Binder variants against a Poaceae response regulatory domain-containing protein

The target is a response regulatory domain-containing protein from Poaceae, or possibly one domain of it.

Target sequence: MSTPSIGNEPEGTRRPHVLVVDDTRGDRLVLTYLLQRSHVRVTAVEGVKEALEFLDSQNDVNMIVSDYCMPEMNGYDLLMEVKNSPPLAHIPVVIASSDNIPERIQKCLDGGAKEYIVKPVQIPDVLRILRYI

Starting minibinder sequence: SWEFLRREFAGLSIRQLEEEVRDLEAEVRELARQGEFGEVYRQYLYLWRFLKAYLAERRRAAQ

Predicted complex (target, then binder):
């Protein structure tokens, strides 16, 4: 049976789900595109509060890819909230930031981020991080 | 496709659109500096061209 118009995978074998967190629309749109062409479901939100609300209401997120610099709370704040919450701590977190700042990179890695990518995110980066799922 | 992008950016003020244009331009320039002219570059370039045109349209509508 060929699929209907959209969303045709059986429920028990759903594609991986990545939560993208970035307040910059252009970056969010490009990363979403790159992930979707790798057959990943994508939910994209603008900031940490929205990300935490989504994580509280959904239990099927397999990876978080978050910008660092965002209004009010940064990507490290999100990382700490995720890693210090037992139901969420297993979710791999990747930070993607325009800033190549060694101290910030190390702080994120020490805090439990799987990787810190200096923007722009490229296709090899996407392929690499998806292996953490 | 430009219809989808118009919806994505419709809620932004002119000031916020200006910031998004600057951010897109920075990404395009960084990719060019790296010699990276593949698909990621083309996506950012496409968005940058769209958003510049949309910003100009929004500025004219505000006058």
């Amino acid at each position: 049976m060929s699929t209907p118009s959209i969303g045709n995978e059986p429920e028990g074998t759903r594609r991986p789900h990545v939560l993208v967190v970035d307040d910059t629309r252009g970056d969010r749109l490009v990363l979403t595109y790159l992930l979707q062409r790798s057959h990943v479901r994508v939910t994209a939100v603008e900031g940490v509060k929205e990300a935490l609300e989504f994580l509280d209401s959904q239990n099927d997120v397999n990876m978080i890819v978050s910008d660092y610099c965002m209004p009010e709370m940064n990507g490290y704040d999100l990382l700490m909230e995720v890693k210090n919450s037992p139901p969420l701590a297993h979710i791999p977190v990747v930070i993607a930031s325009s800033d190549n700042i060694p101290e910030r990179i190390q702080k994120c890695l020490d805090g439990g981020a799987k990787e810190y990518i200096v923007k722009p995110v490229q296709i090899p980066d996407v392929l690499r991080i998806l292996r953490y799922i | 496709s430009w219809e989808f992008l118009r919806r994505e950016f419709a809620g932004l003020s002119i000031r916020q659109l200006e910031e998004e244009v600057r951010d897109l331009e920075a990404e395009v320039r960084e990719l060019a500096r790296q010699g990276e002219f593949g698909e990621v570059y083309r996506q950012y370039l496409y968005l940058w061209r769209f958003l510049k045109a949309y910003l100009a349209e929004r500025r004219r509508a505000a006058q």

Every structure and every effect on binding described here is a computational estimate, not a measurement.

The first variant changes the binder by E36R and is predicted to bind far more weakly than the start. E36 lies in a loop and only grazes target Q122. With arginine there, the binder has no reliable placement on the target. Such a faint original contact does not explain so large an effect.

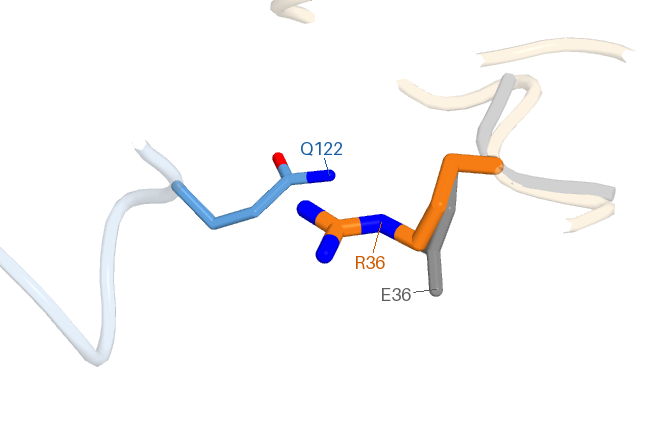
E36R overlaid on the earlier pose near target Q122, with the old side chain in gray, the new one in orange and the target in blue. These views use one predicted model apiece and draw its polar contacts as dashes; only those that persist from model to model count as bonds in the text.

Y44T, also made on the starting design, is a large predicted loss. From the binder's third helix, Y44 hydrogen bonds to target D27 and rests against D27 and V30. The variant yields no dependable complex, probably because threonine is too short to place its hydroxyl where tyrosine does or to replace the ring.

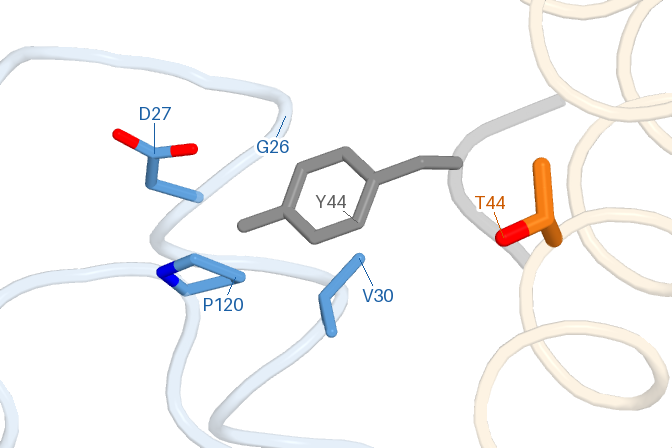
Y44T beside target G26, D27, V30 and P120.

L47K, a turn further along that helix, is expected to hurt badly. The leucine covers target G26 and L29, whereas the lysine variant cannot be placed with confidence. A charged side chain is likely a poor match for this small nonpolar patch.

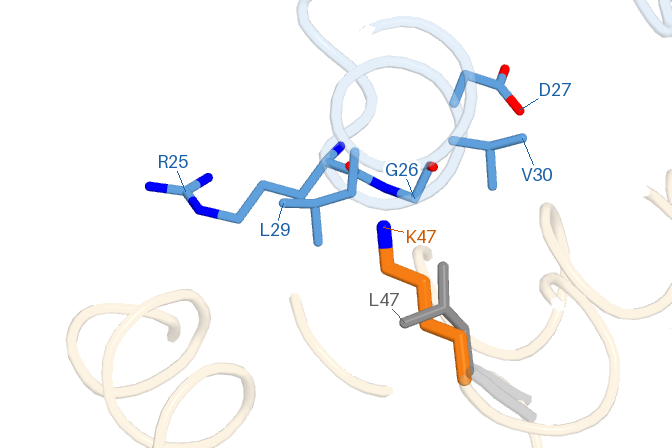
L47K on the earlier pose, with target G26, L29 and their neighbours.

In the binder's first helix, F9Q is predicted to destabilize the complex severely. F9 lies against target R25 and L29, offering a broad ring to their side chains. Glutamine is polar and flexible and presumably cannot supply that surface, although its own contacts are uncertain.

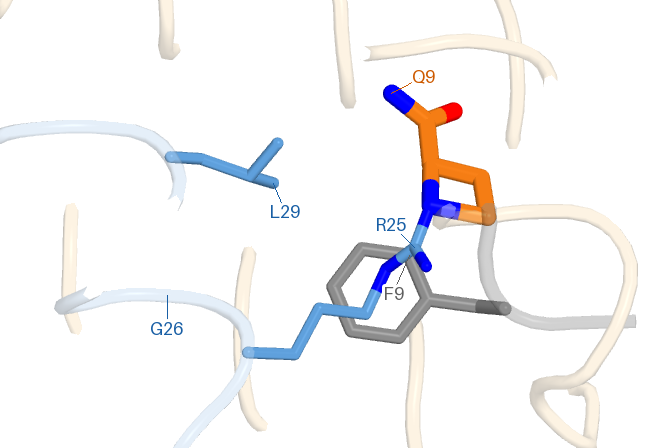
F9Q near target R25, G26 and L29.

The L12S variant is predicted to bind more tightly. In the loop after the first helix, leucine simply leans on target R25, while serine hydrogen bonds to it. Elsewhere, binder E20 gains a salt bridge to R25 and binder E39 meets target I123, as binder E30 loses contact with target P120. A small polar neighbour may accommodate the arginine's charged end better. L12S is carried forward in the best design so far.

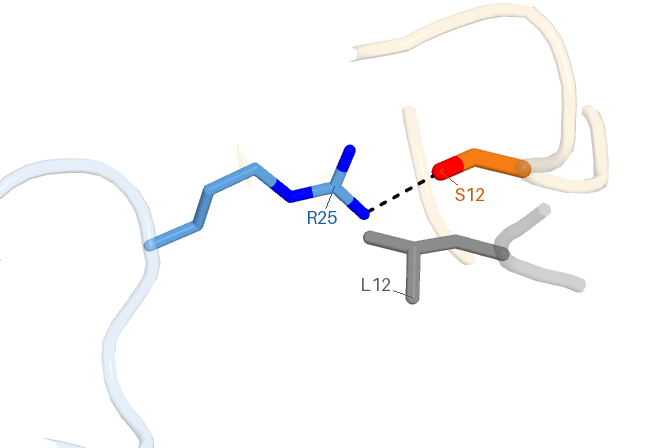
L12S next to target R25.

Adding E20R to that design brings a large predicted loss. E20, in the binder's second helix, touches target R25 and pairs with its charge. No trustworthy pose emerges with arginine, which would plausibly turn that attraction into repulsion and crowd the site.

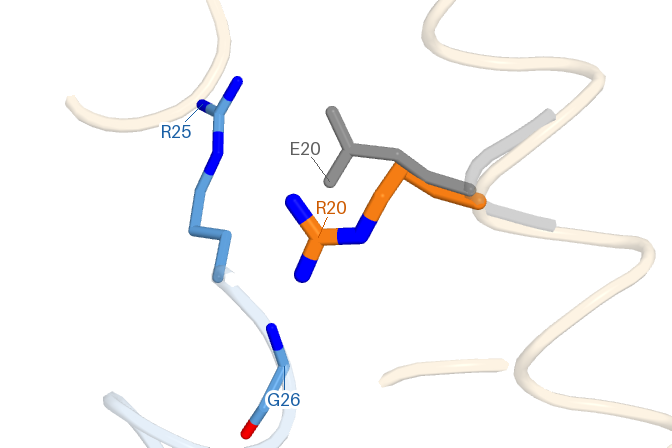
E20R superimposed on the earlier pose, with target R25 and G26.

Y44F is predicted to bind much more weakly than the best design so far. Phenylalanine retains the ring that sits against target V30 but lacks the hydroxyl that bonds to target D27, and the binding mode becomes uncertain. Since nothing else differs, the hydroxyl appears to be important.

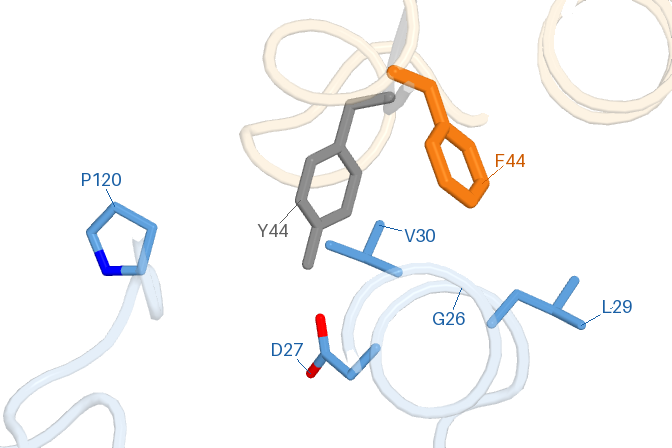
Y44F among target G26, D27, L29, V30 and P120.

At the same position, Y44H is expected to hurt greatly. Histidine is aromatic and can form hydrogen bonds, yet it gives no convincing complex. Its shorter reach probably keeps it from serving both target D27 and V30. Together, the threonine, phenylalanine and histidine variants suggest that the site needs a ring with a donor at tyrosine's full length.

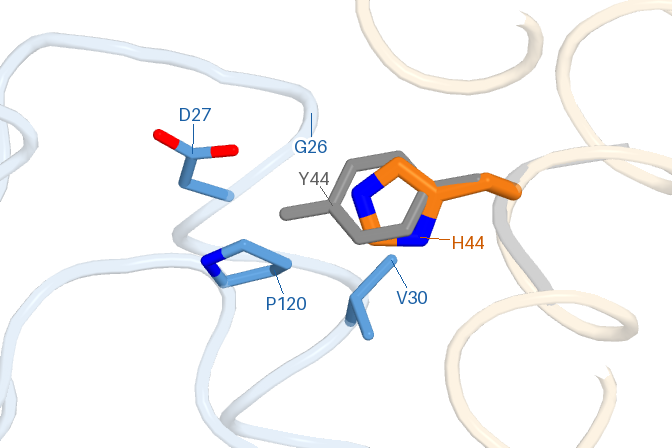
Y44H on the earlier pose, facing target G26, D27, V30 and P120.

E39V is predicted to destabilize the complex strongly. From the third helix, binder E39 hydrogen bonds to target Y33, lies against Y33 and I123, and forms a salt bridge with R37. The valine variant has no well-defined placement, perhaps because a short nonpolar side chain can make neither polar interaction.

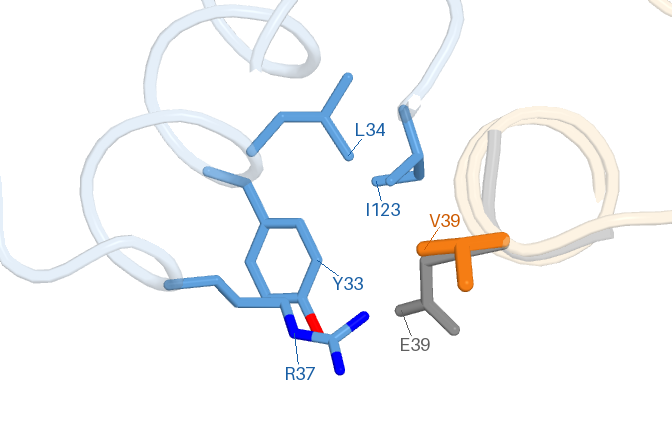
E39V overlaid on the earlier pose, with target Y33, L34, R37 and I123.

A large predicted loss follows from E8A in the binder's first helix. E8 contacts target R25 and L29 and makes a backbone hydrogen bond to R25. Alanine could in principle keep a backbone bond, so the lack of a reliable pose suggests that the side chain's length or charge matters.

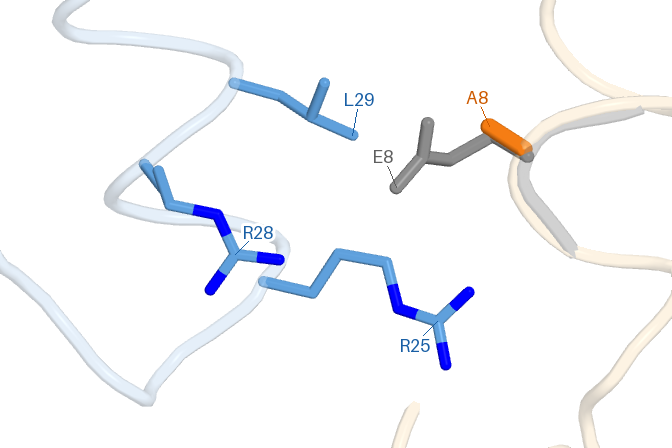
E8A on the earlier pose, near target R25, R28 and L29.

E8D is predicted to bind far more weakly as well. Aspartate preserves the negative charge but is one carbon shorter, and its contacts cannot be assigned with confidence. Charge alone therefore seems insufficient, and glutamate's reach toward target R25 and L29, or its greater preference for helices, may be needed.

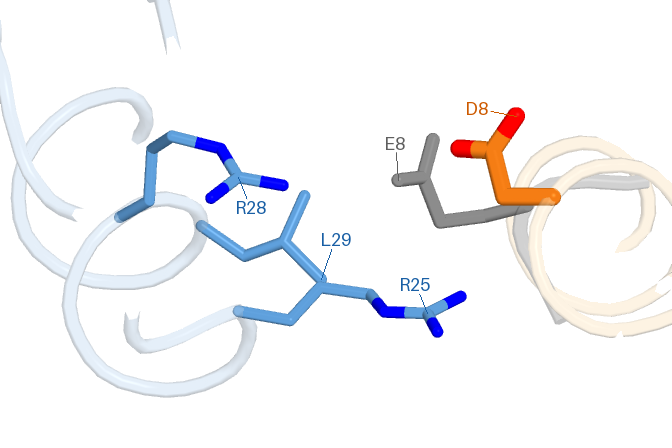
E8D superimposed on the earlier pose beside target R25, R28 and L29.

E27H, in the binder's second helix, is a large predicted gain. The glutamate holds a negative charge close to target D27. Histidine instead hydrogen bonds to that aspartate and settles against target K119 and P120, so the likely benefit is repulsion replaced by favorable contact. Binder L31 and Q34 also engage target Q122, through packing and a hydrogen bond respectively. Binder E20 trades its salt bridge with target R25 for a bond to that residue's backbone, and binder E39 leaves target I123. The best design so far now carries L12S and E27H.

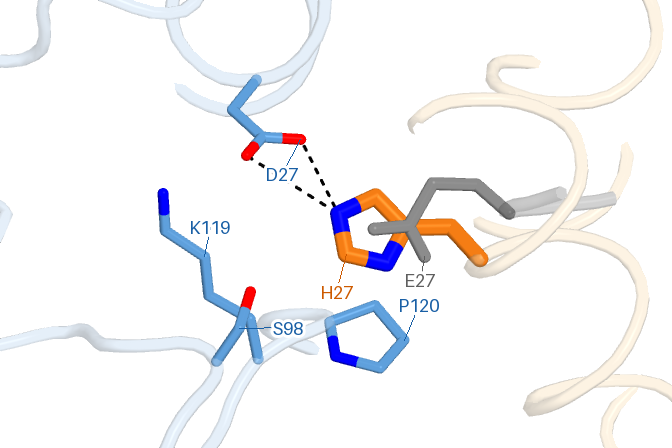
E27H with target D27, S98, K119 and P120.

On this background, E20Y is expected to hurt severely. Binder E20 hydrogen bonds to the backbone of target R25, and with tyrosine the complex is no longer modelled reliably. Like arginine, tyrosine is larger and lacks a carboxylate, which suggests a need for a compact acidic group here.

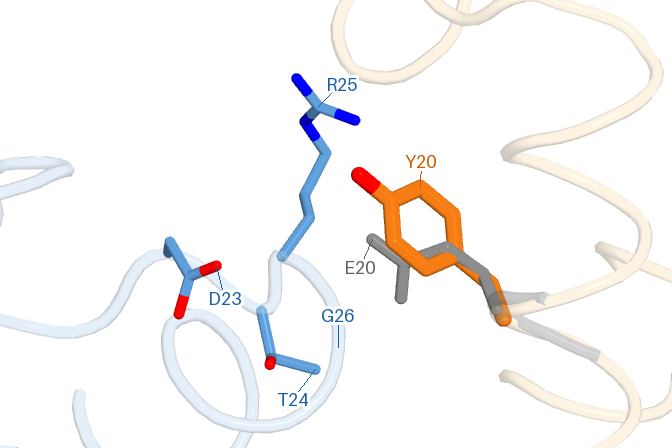
E20Y on the earlier pose, alongside target D23, T24, R25 and G26.

The F9I variant is predicted to bind much more weakly. Isoleucine keeps the position hydrophobic, but without the ring against target R25 and L29 the binder's placement is uncertain. Taken with F9Q, this points to phenylalanine's size and flat shape as well as its nonpolar character.

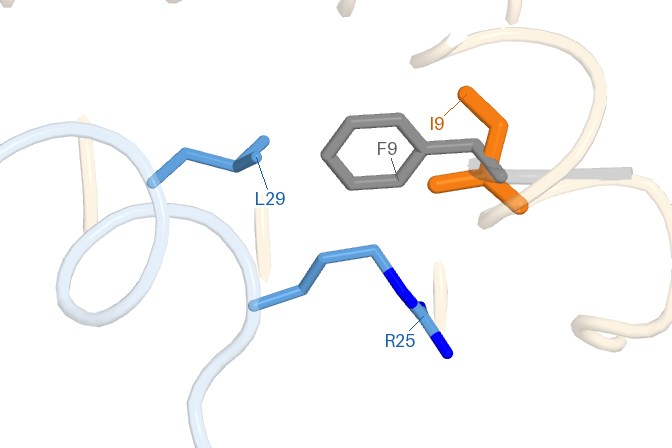
F9I overlaid on the earlier pose, with target R25 and L29.

E39Q is predicted to destabilize the complex. Glutamine keeps the hydrogen bond and packing with target Y33 and adds contact with I123, but loses the salt bridge to R37. Meanwhile, binder D23 moves against target T24 and binder L31 parts from target Q122. The missing charge is a likely cause, and the retained hydrogen bond may explain why the loss is smaller than valine's was on the earlier design. E39 stays.

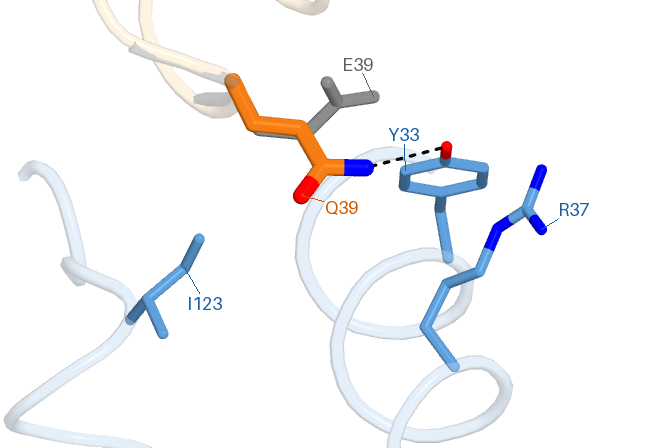
E39Q near target Y33, R37 and I123.

D23T, in the binder's second helix, is expected to help. Aspartate only brushes target T24, and threonine makes similarly light contact with target T24 and D27. These contacts explain little, though removing another negative charge near D27 may contribute. The change is kept.

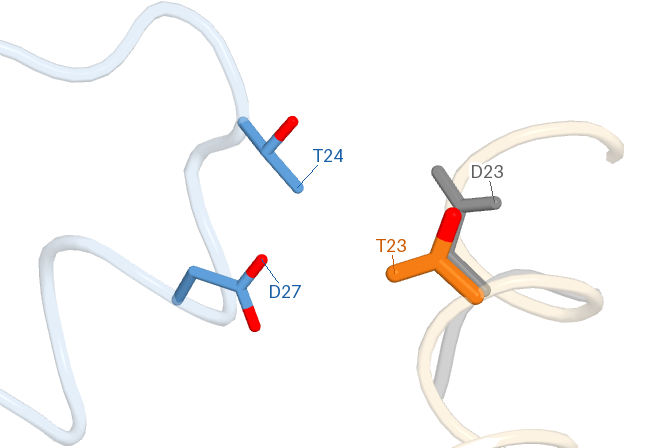
D23T beside target T24 and D27.

The best design overall combines L12S, D23T and E27H, and is predicted to bind far more tightly than the start.

Final sequence: SWEFLRREFAGSSIRQLEEEVRTLEAHVRELARQGEFGEVYRQYLYLWRFLKAYLAERRRAAQ

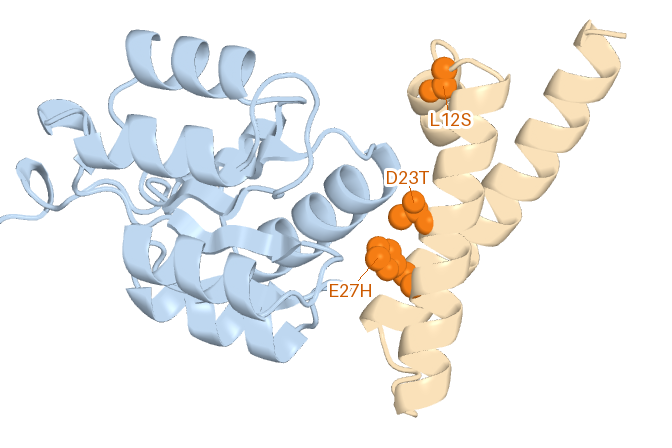
The whole final complex, with the target in pale blue, the binder in pale orange and the side chains that differ from the start as orange spheres.

The predictions favor a binder that offers target D27 hydrogen bonds without placing negative charge nearby. That means tyrosine at binder position 44, histidine at 27, where it also meets target K119 and P120, and threonine over aspartate at 23. Around target R25 and L29, they favor the aromatic ring of binder F9 and glutamates at 8 and 20. Serine is preferred to leucine at 12, although its bond to R25 is not evident in the final model.

On the binder's third helix, the predictions favor nonpolar L47 against target G26 and glutamate at 39 beside target Y33, even though the salt bridge to target R37 does not persist in the final model. They argue against arginine at binder positions 20 and 36, lysine at 47 and a bulky ring at 20. Seemingly conservative changes also deserve caution: Y44F, E8D and E39Q each remove just one feature (a hydroxyl, some length or a charge), and each is predicted to weaken binding.